Mutations in an antibody Fv modelled against a Paenibacillus HPr family protein

The target is an HPr family phosphocarrier protein from Paenibacillus, possibly a single domain of it. The site spans the N-terminal strand and the face of a nearby helix, where acidic and hydrophobic side chains alternate.

Target sequence: MRVHEFAVKEQLSREQLVHISTEASRFSSTITITYSIGESEHRIDVKSLLGMMLMIVVPGSTIRMTAAGEDDLEALEYLIPMLEGSGQYLTTD

Starting Fv: VH: QVQLVQSGAEVKKPGASVKVSCKASGYTFEYSDFSWVRQAPGQGIEWMGWIEGDGGDTNYAQKVQGRVTMTTDRSTSTAYMDLRSLRSDDTAVYYCARSGYDEGKSVSEYSPGAVWGQGTTVTVSS VL: DVVMTQSPLSLPVTLGQPASISCRSSQSLLRRHGRIYLNWFQQRPGQSPRRLIYKGSIRASGVPDRFSGSGSGTDFTLKISRVEAEDVGFYYCMQSLGKTYTFGGGTKVEIK

Structure prediction before any mutation:
């Protein structure tokens, strides 16, 4: 099992979510995203287009991606760039 | 700053066990994989196995399969390597190493050996 | 397990001159989408290893640009464009393909 935590892109279009879900389905590993809003924990199957489209993530929020299976590291390394906020850093006032 | 601090040197007799600790600081422990390697005097580096810091999944080298147990303790941010049934050819410096990625880079650049412990000398002699 | 073979075993070099270390794997380390699971480590005398190169050619943070990694498939090279005195020590390649890892036998770099 491989787990990475990262900040999500500021904007993810419907087309991007379809692409991510489609590419995730090419891997044999189970692939999930977890995130919290307040006290609620949300868990999404990345291979489920419906699950991905229901994802409620504030731009720049941290999510946790988990992959488990034979190709888990390859899956994470391939999919994370599609979700990760490039160059995203916390700025001070 | 990420640091790995290992337990002190050990002298053991054949047939005993040794448990080496590797304490991590400066980051969240559960998102890291830890490798254990060893280096016998005057020899190269031998990979022993790795453990996932979050789920505790392990992968061991065939050479030590059945004699090694790797564990983690999230509450203390510490990884452990327990080597049993020690022999004189287990005399080596034991290192822990953390996988990781460089600051400001994508987490998809995650790769083994980003940070290393200082090493723990284990001497096995009669 | 994947067997890693390094050459040469010993590499005496002149300061300021280039150096090249070869690493060969028993199976391809090139995976889907162009990813290469080959790493290079430096171990200076009396010190822990440190990462130099990962993913075949990506220089780790803080590593001087005189170090470069190249190669694909089963043949890999670590180059030092201009050897400095601080580069003395041992160099190891390591494959990280799949769930098990393997080091090469090491190469000793020394100033002649």
């Amino acid at each position: 099992m491989r787990v990475h935590e990262f900040a999500v892109k500021e904007q993810l279009s419907r087309e991007q979510l379809v692409h991510i879900s489609t590419e995730a389905s090419r891997f044999s590993s189970t692939i999930t995203i977890t995130y919290s809003i307040g006290e609620s924990e949300h868990r999404i199957d990345v291979k489920s287009l419906l699950g991905m489209m229901l994802m409620i993530v504030v731009p720049g929020s941290t999510i946790r991606m988990t992959a488990a299976g034979e190709d888990d590291l390859e899956a994470l390394e391939y999919l994370i760039p599609m979700l990760e906020g490039s160059g995203q850093y916390l700025t001070t006032d | 700053q990420v640091q790995l601090v290992q337990s002190g040197a050990e002298v053991k007799k054949p047939g005993a066990s040794v448990k080496v600790s590797c304490k991590a600081s400066g980051y969240t422990f559960e998102y890291s994989d830890f490798s254990w390697v060893r280096q016998a005097p005057g020899q190269g580096i031998e990979w022993m196995g790795w453990i996932e810091g979050d789920g505790g999944d392990t992968n061991y080298a065939q050479k030590v399969q059945g004699r090694v147990t790797m564990t983690t303790d999230r509450s203390t941010s510490t990884a452990y390597m327990d080597l049993r049934s020690l022999r004189s050819d287990d005399t080596a410096v034991y290192y822990c190493a953390r996988s990781g990625y460089d600051e400001g880079k994508s987490v998809s650049e995650y790769s083994p050996g980003a940070v290393w412990g200082q090493g723990t000398t284990v001497t096995v002699s009669s | 397990d994947v067997v890693m073979t390094q050459s040469p075993l010993s590499l005496p070099v002149t300061l300021g001159q280039p150096a090249s270390i070869s690493c060969r794997s028993s199976q391809s380390l090139l995976r889907r989408h162009g990813r290469i699971y080959l790493n290079w480590f430096q171990q200076r005398p009396g010190q822990s290893p440190r990462r130099l190169i990962y993913k075949g050619s990506i220089r780790a943070s803080g590593v001087p640009d005189r170090f470069s990694g190249s190669g694909s498939g089963t043949d890999f090279t670590l180059k030092i464009s201009r050897v400095e005195a601080e580069d003395v020590g041992f160099y190891y390649c390591m494959q990280s393909l799949g769930k098990t890892y393997t080091f090469g036998g090491g190469t000793k770099v020394e100033i002649k």

All structures are predicted, and every outcome is computed from them rather than measured. Numbering is sequential along each chain. Antibody residues carry HC (heavy chain) or LC (light chain), and unprefixed residues belong to the target.

Initially, HC CDRs 1 and 2 meet the strand from M1 to E5, HC CDR3 reaches I80 and E84, and basic LC residues pair with D72, E74 and E77. Each round is compared with the best design so far, called the reference.

Round 1. HC E52L, HC Y101F and HC E109S together rank better and form the new reference. The pose shifts, and HC F101 packs against H4, L76 and I80, where the tyrosine had no steady contact. HC L52 keeps the contact with M1, while HC S109 grazes E77. Covering a hydrophobic patch and removing two acids opposite an acidic site may both help, but their contributions are not separated.

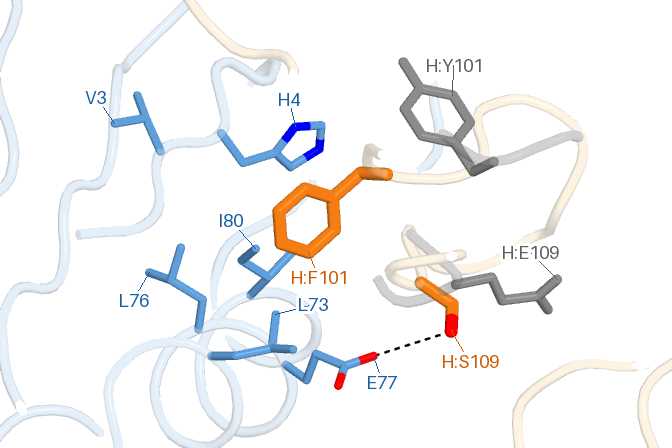
HC Y101F and HC E109S near H4, L76, E77 and I80, with the old binder overlaid on the new pose (old side chains gray, new orange, target blue). Only one of the repeated predictions is pictured each time, with dashes for its possible hydrogen bonds; only those that persist from model to model count as bonds in the text.

Round 2. The pair HC E30D and LC R32M is computed to be favorable and is carried forward. HC position 30 makes no steady contact either way. In CDR1, LC R32 sat close to the like-charged R26, whereas methionine packs against F27, so relief of repulsion is a plausible explanation.

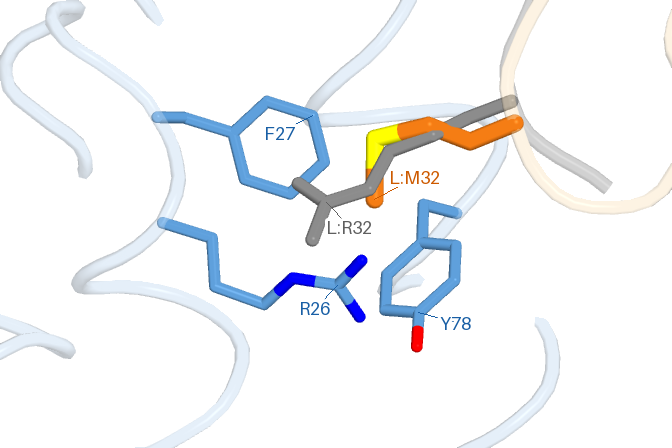
LC R32M beside R26, F27 and Y78.

Round 3. HC D54S with HC S108N ranks worse and is dropped. In CDR3, HC S108 hydrogen-bonds to H4 and E84, but asparagine only brushes E77 and P81. HC position 54 merely gains a faint contact with M1, leaving the lost bonds as the likelier cause.

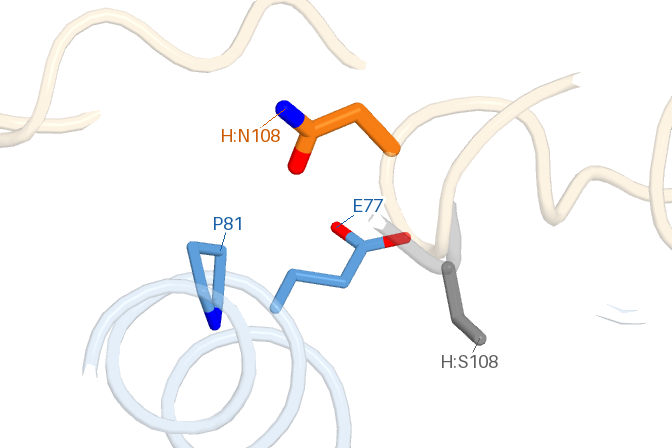
HC S108N near E77 and P81, with the old binder overlaid on the new pose.

Round 4. HC V107I leaves the ranking about unchanged, and the reference stands. This CDR3 residue exchanges packing on P81 for packing on H4, L76, E77 and I80. HC F101 already covers much of that surface, which may be why the extra contacts bring no gain.

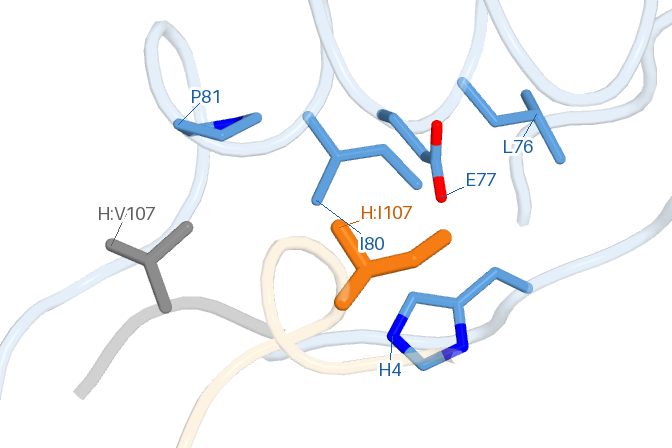
HC V107I with H4, L76, E77, I80 and P81, the old binder overlaid on the new pose.

Round 5. Combining HC S108R and HC Y110N is computed to be strongly unfavorable. The arginine retains a hydrogen bond to H4 and forms a salt bridge with E84. The asparagine makes a backbone hydrogen bond to E77 but lacks the tyrosine's bond to R2 and packing on L73 and E77. The pose shifts and HC F101 leaves L76 and I80, losses that apparently outweigh the new charge pairing.

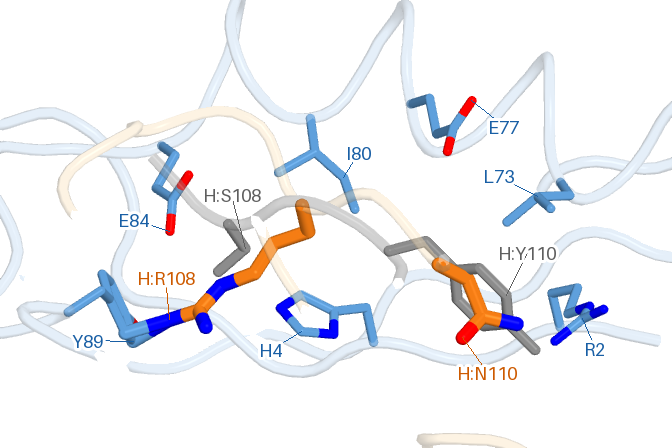
HC S108R and HC Y110N among R2, H4, L73, E77 and E84.

Round 6. With HC Y31F and HC S106Y, the design ranks far worse. HC F31 still rests on V3, E5 and R64, but without a hydroxyl it loses the hydrogen bonds to the latter two. In CDR3, HC Y106 packs on E84, S86 and G87, where serine made only glancing contact. Either change could drive the accompanying shift, which pulls HC F101 off L76 and I80.

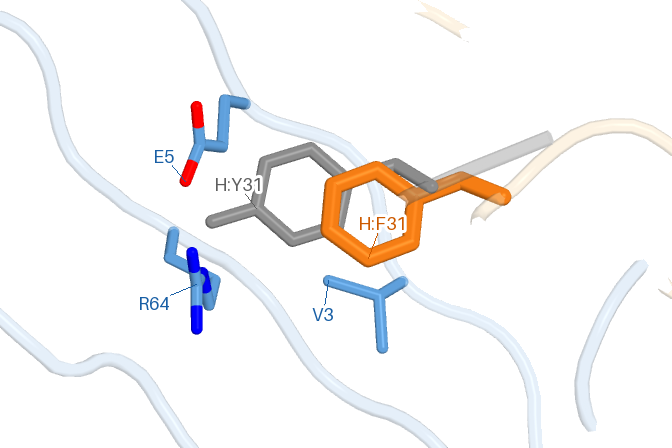
HC Y31F against V3, E5 and R64.

Round 7. HC Y110W plus LC H33F is computed to be unfavorable. Tryptophan keeps the packing on L73 and E77, and LC F33 adds R26 to the existing Y78 contact. However, R2 loses hydrogen bonds from both HC Y110 and the LC G98 backbone, which the larger ring may fail to compensate for.

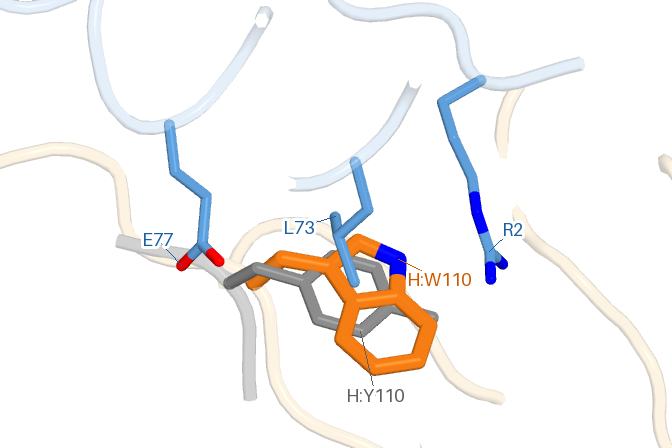
HC Y110W with R2, L73 and E77.

Round 8. LC S96W alone ranks far worse. The CDR3 serine only skims L73, whereas tryptophan packs on L73 and E77. The pose moves, separating HC W50 from R2 and HC F101 from L76 and I80, which suggests too little room for so large a ring.

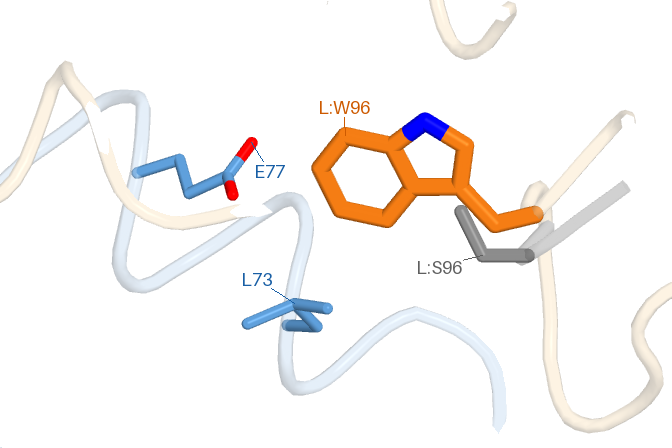
LC S96W beside L73 and E77.

Round 9. A worse ranking follows HC G56S with LC G98D. HC position 56 stays in faint contact with M1, while LC position 98 loses its backbone hydrogen bond to R2. Aspartate may disturb a loop shape that glycine permits, and it adds negative charge near an acidic surface.

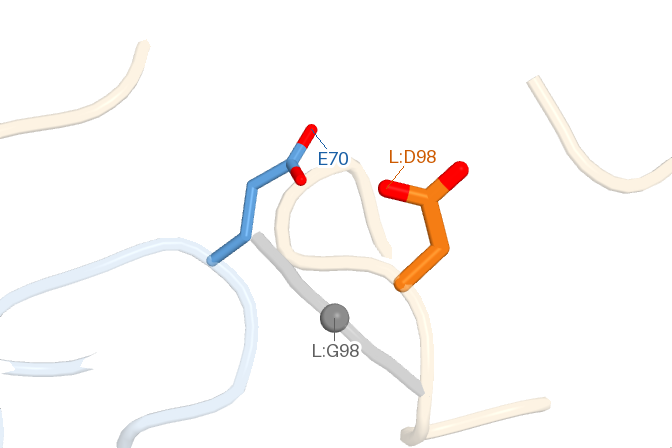
LC G98D near E70.

Round 10. HC S109Y and LC Y37K are jointly computed to be unfavorable. In CDR1, LC Y37 packs on L73 and E74 and hydrogen-bonds to E77, whereas lysine offers only a salt bridge to E77. HC Y109 finds no steady partner, and the pose shifts. Complementary charge seems an incomplete substitute for the ring, although the HC mutation may share the cost.

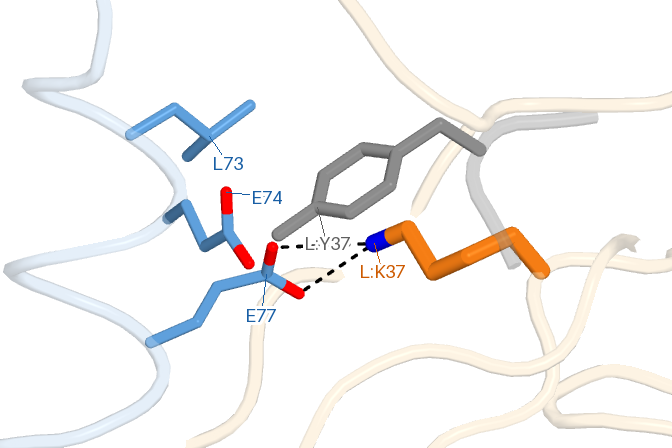
LC Y37K with L73, E74 and E77.

Round 11. On its own, LC Y37D ranks far worse. All the tyrosine's contacts disappear, and in the altered pose HC F101 leaves L76 and I80. Aspartate probably suffers both from its short reach and from repulsion by E74 and E77.

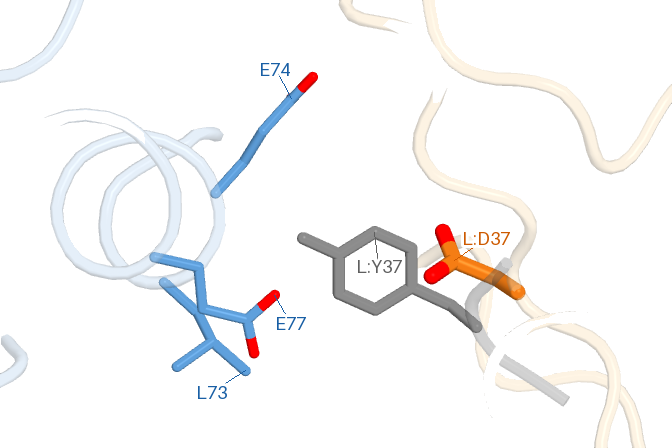
LC Y37D opposite L73, E74 and E77.

Round 12. The combination of HC W50Y, LC G98R and LC K99H is computed to be highly unfavorable. HC Y50 has little of the tryptophan's packing on R2, and LC R98 gives up the backbone bond to R2 for a slight touch on E70. LC H99 still bonds to the G69 backbone, but the salt bridge with D72 becomes a hydrogen bond. Any of these changes could contribute.

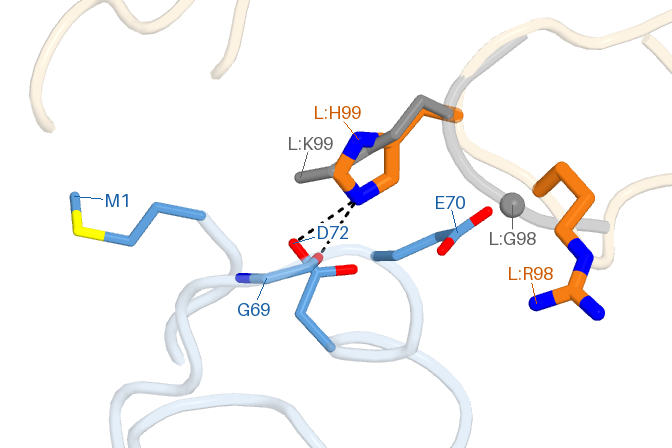
LC K99H and LC G98R near M1, G69, E70 and D72.

Round 13. HC L52F ranks worse. The CDR2 leucine lightly touches M1 and V3, while phenylalanine packs on R2 and V3. The pose shifts at the expense of LC Y37 packing on L73 and the LC G98 bond to R2, so local bulk appears to cost contacts elsewhere.

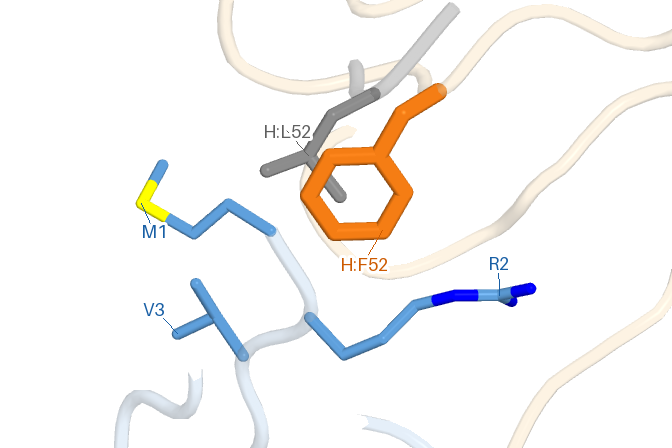
HC L52F against M1, R2 and V3.

Round 14. HC Y110Q is computed to be roughly neutral and is not adopted. Glutamine packs on H4 in place of the tyrosine's contacts with R2, L73 and E77. In the shifted pose, the salt bridge from HC D33 to R2 and the bond from HC Y31 to E5 are lost, while HC S106 bonds to E84 and HC F101 reaches Y89. Gains and losses seem to balance, so a ring is not essential here.

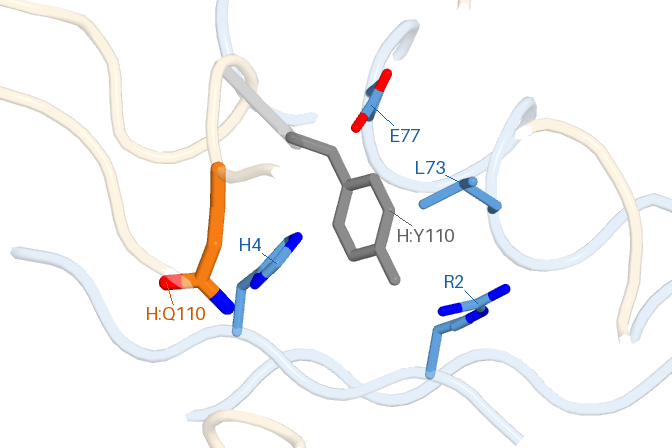
HC Y110Q with R2, H4, L73 and E77.

Round 15. HC D57G together with HC S106D ranks far worse. Glycine removes the CDR2 aspartate's packing and hydrogen bond at M1, along with its proximity to the like-charged D72. HC D106 only grazes Y89, and its charge may be unwelcome near E84. The pose shifts, and HC F101 again loses L76 and I80.

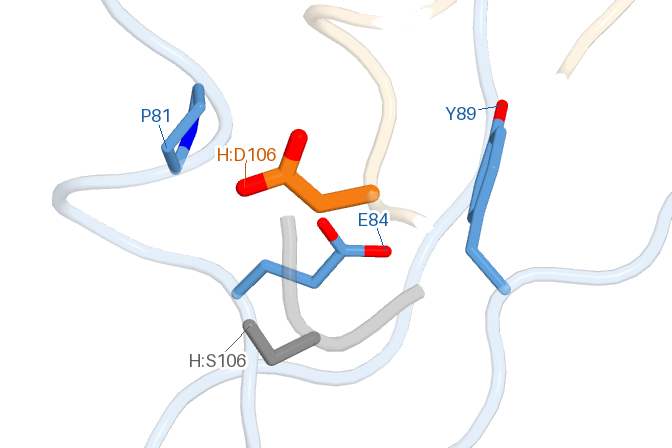
HC S106D near P81, E84 and Y89, with the old binder overlaid on the new pose.

Round 16. HC Y110F with HC P112Y ranks better, and both enter the reference. HC F110 keeps the packing on L73 and E77 and now packs on R2 instead of hydrogen-bonding to it. HC Y112 packs on L73 and bonds to E77, where proline had no steady contact. LC R35 also regains a salt bridge with E77. Fuller coverage of this helix face is a likely source of the gain.

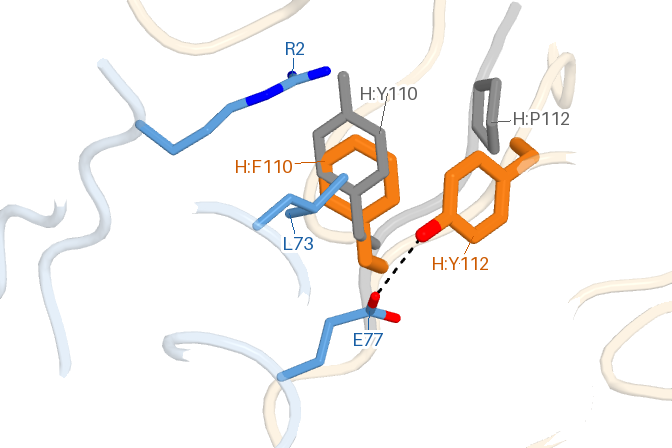
HC Y110F and HC P112Y with R2, L73 and E77.

Round 17. HC G113M is computed to be favorable and is retained. Neither residue contacts the target steadily, but neighboring HC Y112 gains packing on E77, and HC D57 is no longer close to D72. Methionine may act indirectly by shaping CDR3, though the contacts do not establish this.

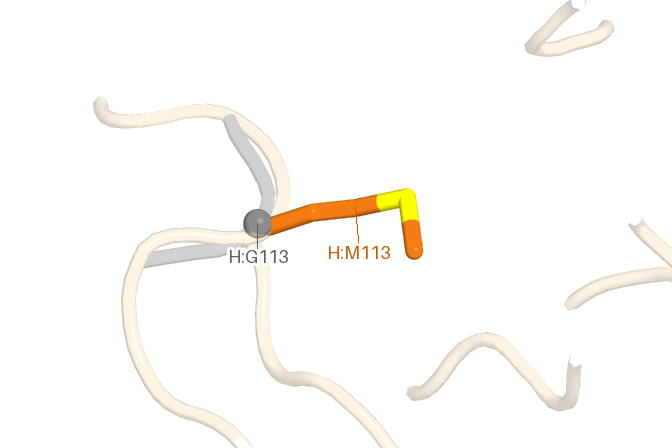
HC G113M, with no target residue close enough to be drawn.

Round 18. HC D33P with HC D57S ranks far worse. Beforehand, HC D33 packs on R2 and forms a salt bridge with it, while HC D57 only brushes M1. The variant has no reliable pose, so its contacts cannot be interpreted. Proline removes the charge and could distort CDR1, but this explanation is tentative.

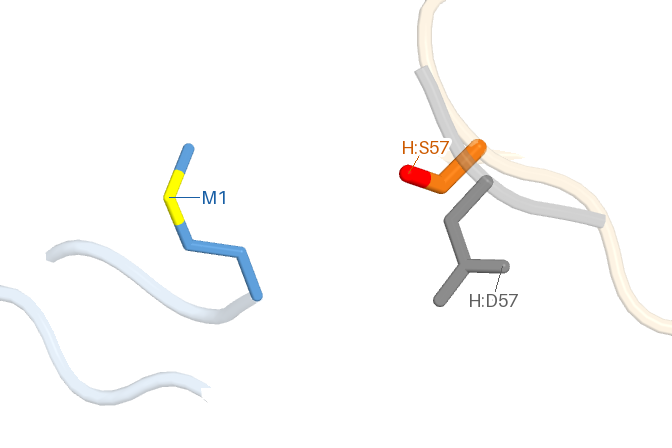
HC D57S near M1, with the variant overlaid on the earlier design's pose.

The best design comes from round 17 and ranks far better than the start, with a confidently predicted interface. It carries HC E30D, E52L, Y101F, E109S, Y110F, P112Y and G113M, plus LC R32M.

Final Fv: VH: QVQLVQSGAEVKKPGASVKVSCKASGYTFDYSDFSWVRQAPGQGIEWMGWILGDGGDTNYAQKVQGRVTMTTDRSTSTAYMDLRSLRSDDTAVYYCARSGFDEGKSVSSFSYMAVWGQGTTVTVSS VL: DVVMTQSPLSLPVTLGQPASISCRSSQSLLRMHGRIYLNWFQQRPGQSPRRLIYKGSIRASGVPDRFSGSGSGTDFTLKISRVEAEDVGFYYCMQSLGKTYTFGGGTKVEIK

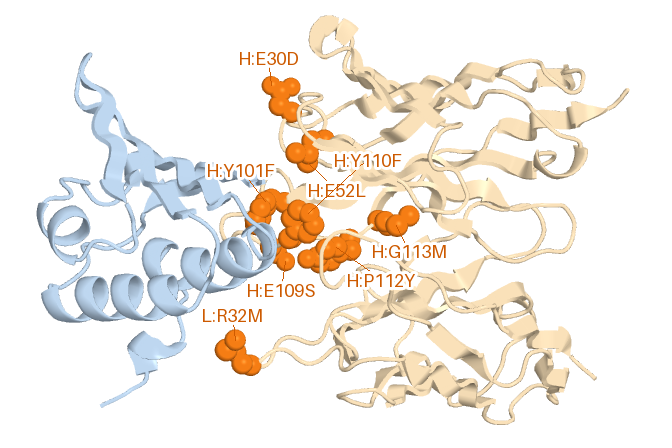
The final complex, with the target pale blue, the binder pale orange and side chains that differ from the start as orange spheres.

The predictions favor aromatic cover of the target's helix face, with HC F101 on H4, L73, L76 and I80, and HC F110 and HC Y112 on L73 and E77. Around this patch they favor hydrogen-bond donors and positive charges facing the acids: HC Y112, LC Y37 and LC R35 at E77, LC R31 at E74, LC K99 at D72, and the small HC S108 at E84 and H4. Along the strand, the preferred design places HC D33 and HC L52 against R2 and HC Y31 on V3 and E5. Beside R26, it uses neutral LC M32 in place of arginine.

Single mutations argue against large rings at LC 96 and HC 52 and against an acid at LC 37. Combined mutations suggest, less firmly, keeping LC G98 and HC S106 and avoiding proline at HC 33. Above all, the predictions disfavor added contacts that displace the pose, since every variant that pulls HC F101 off L76 and I80 ranks far worse.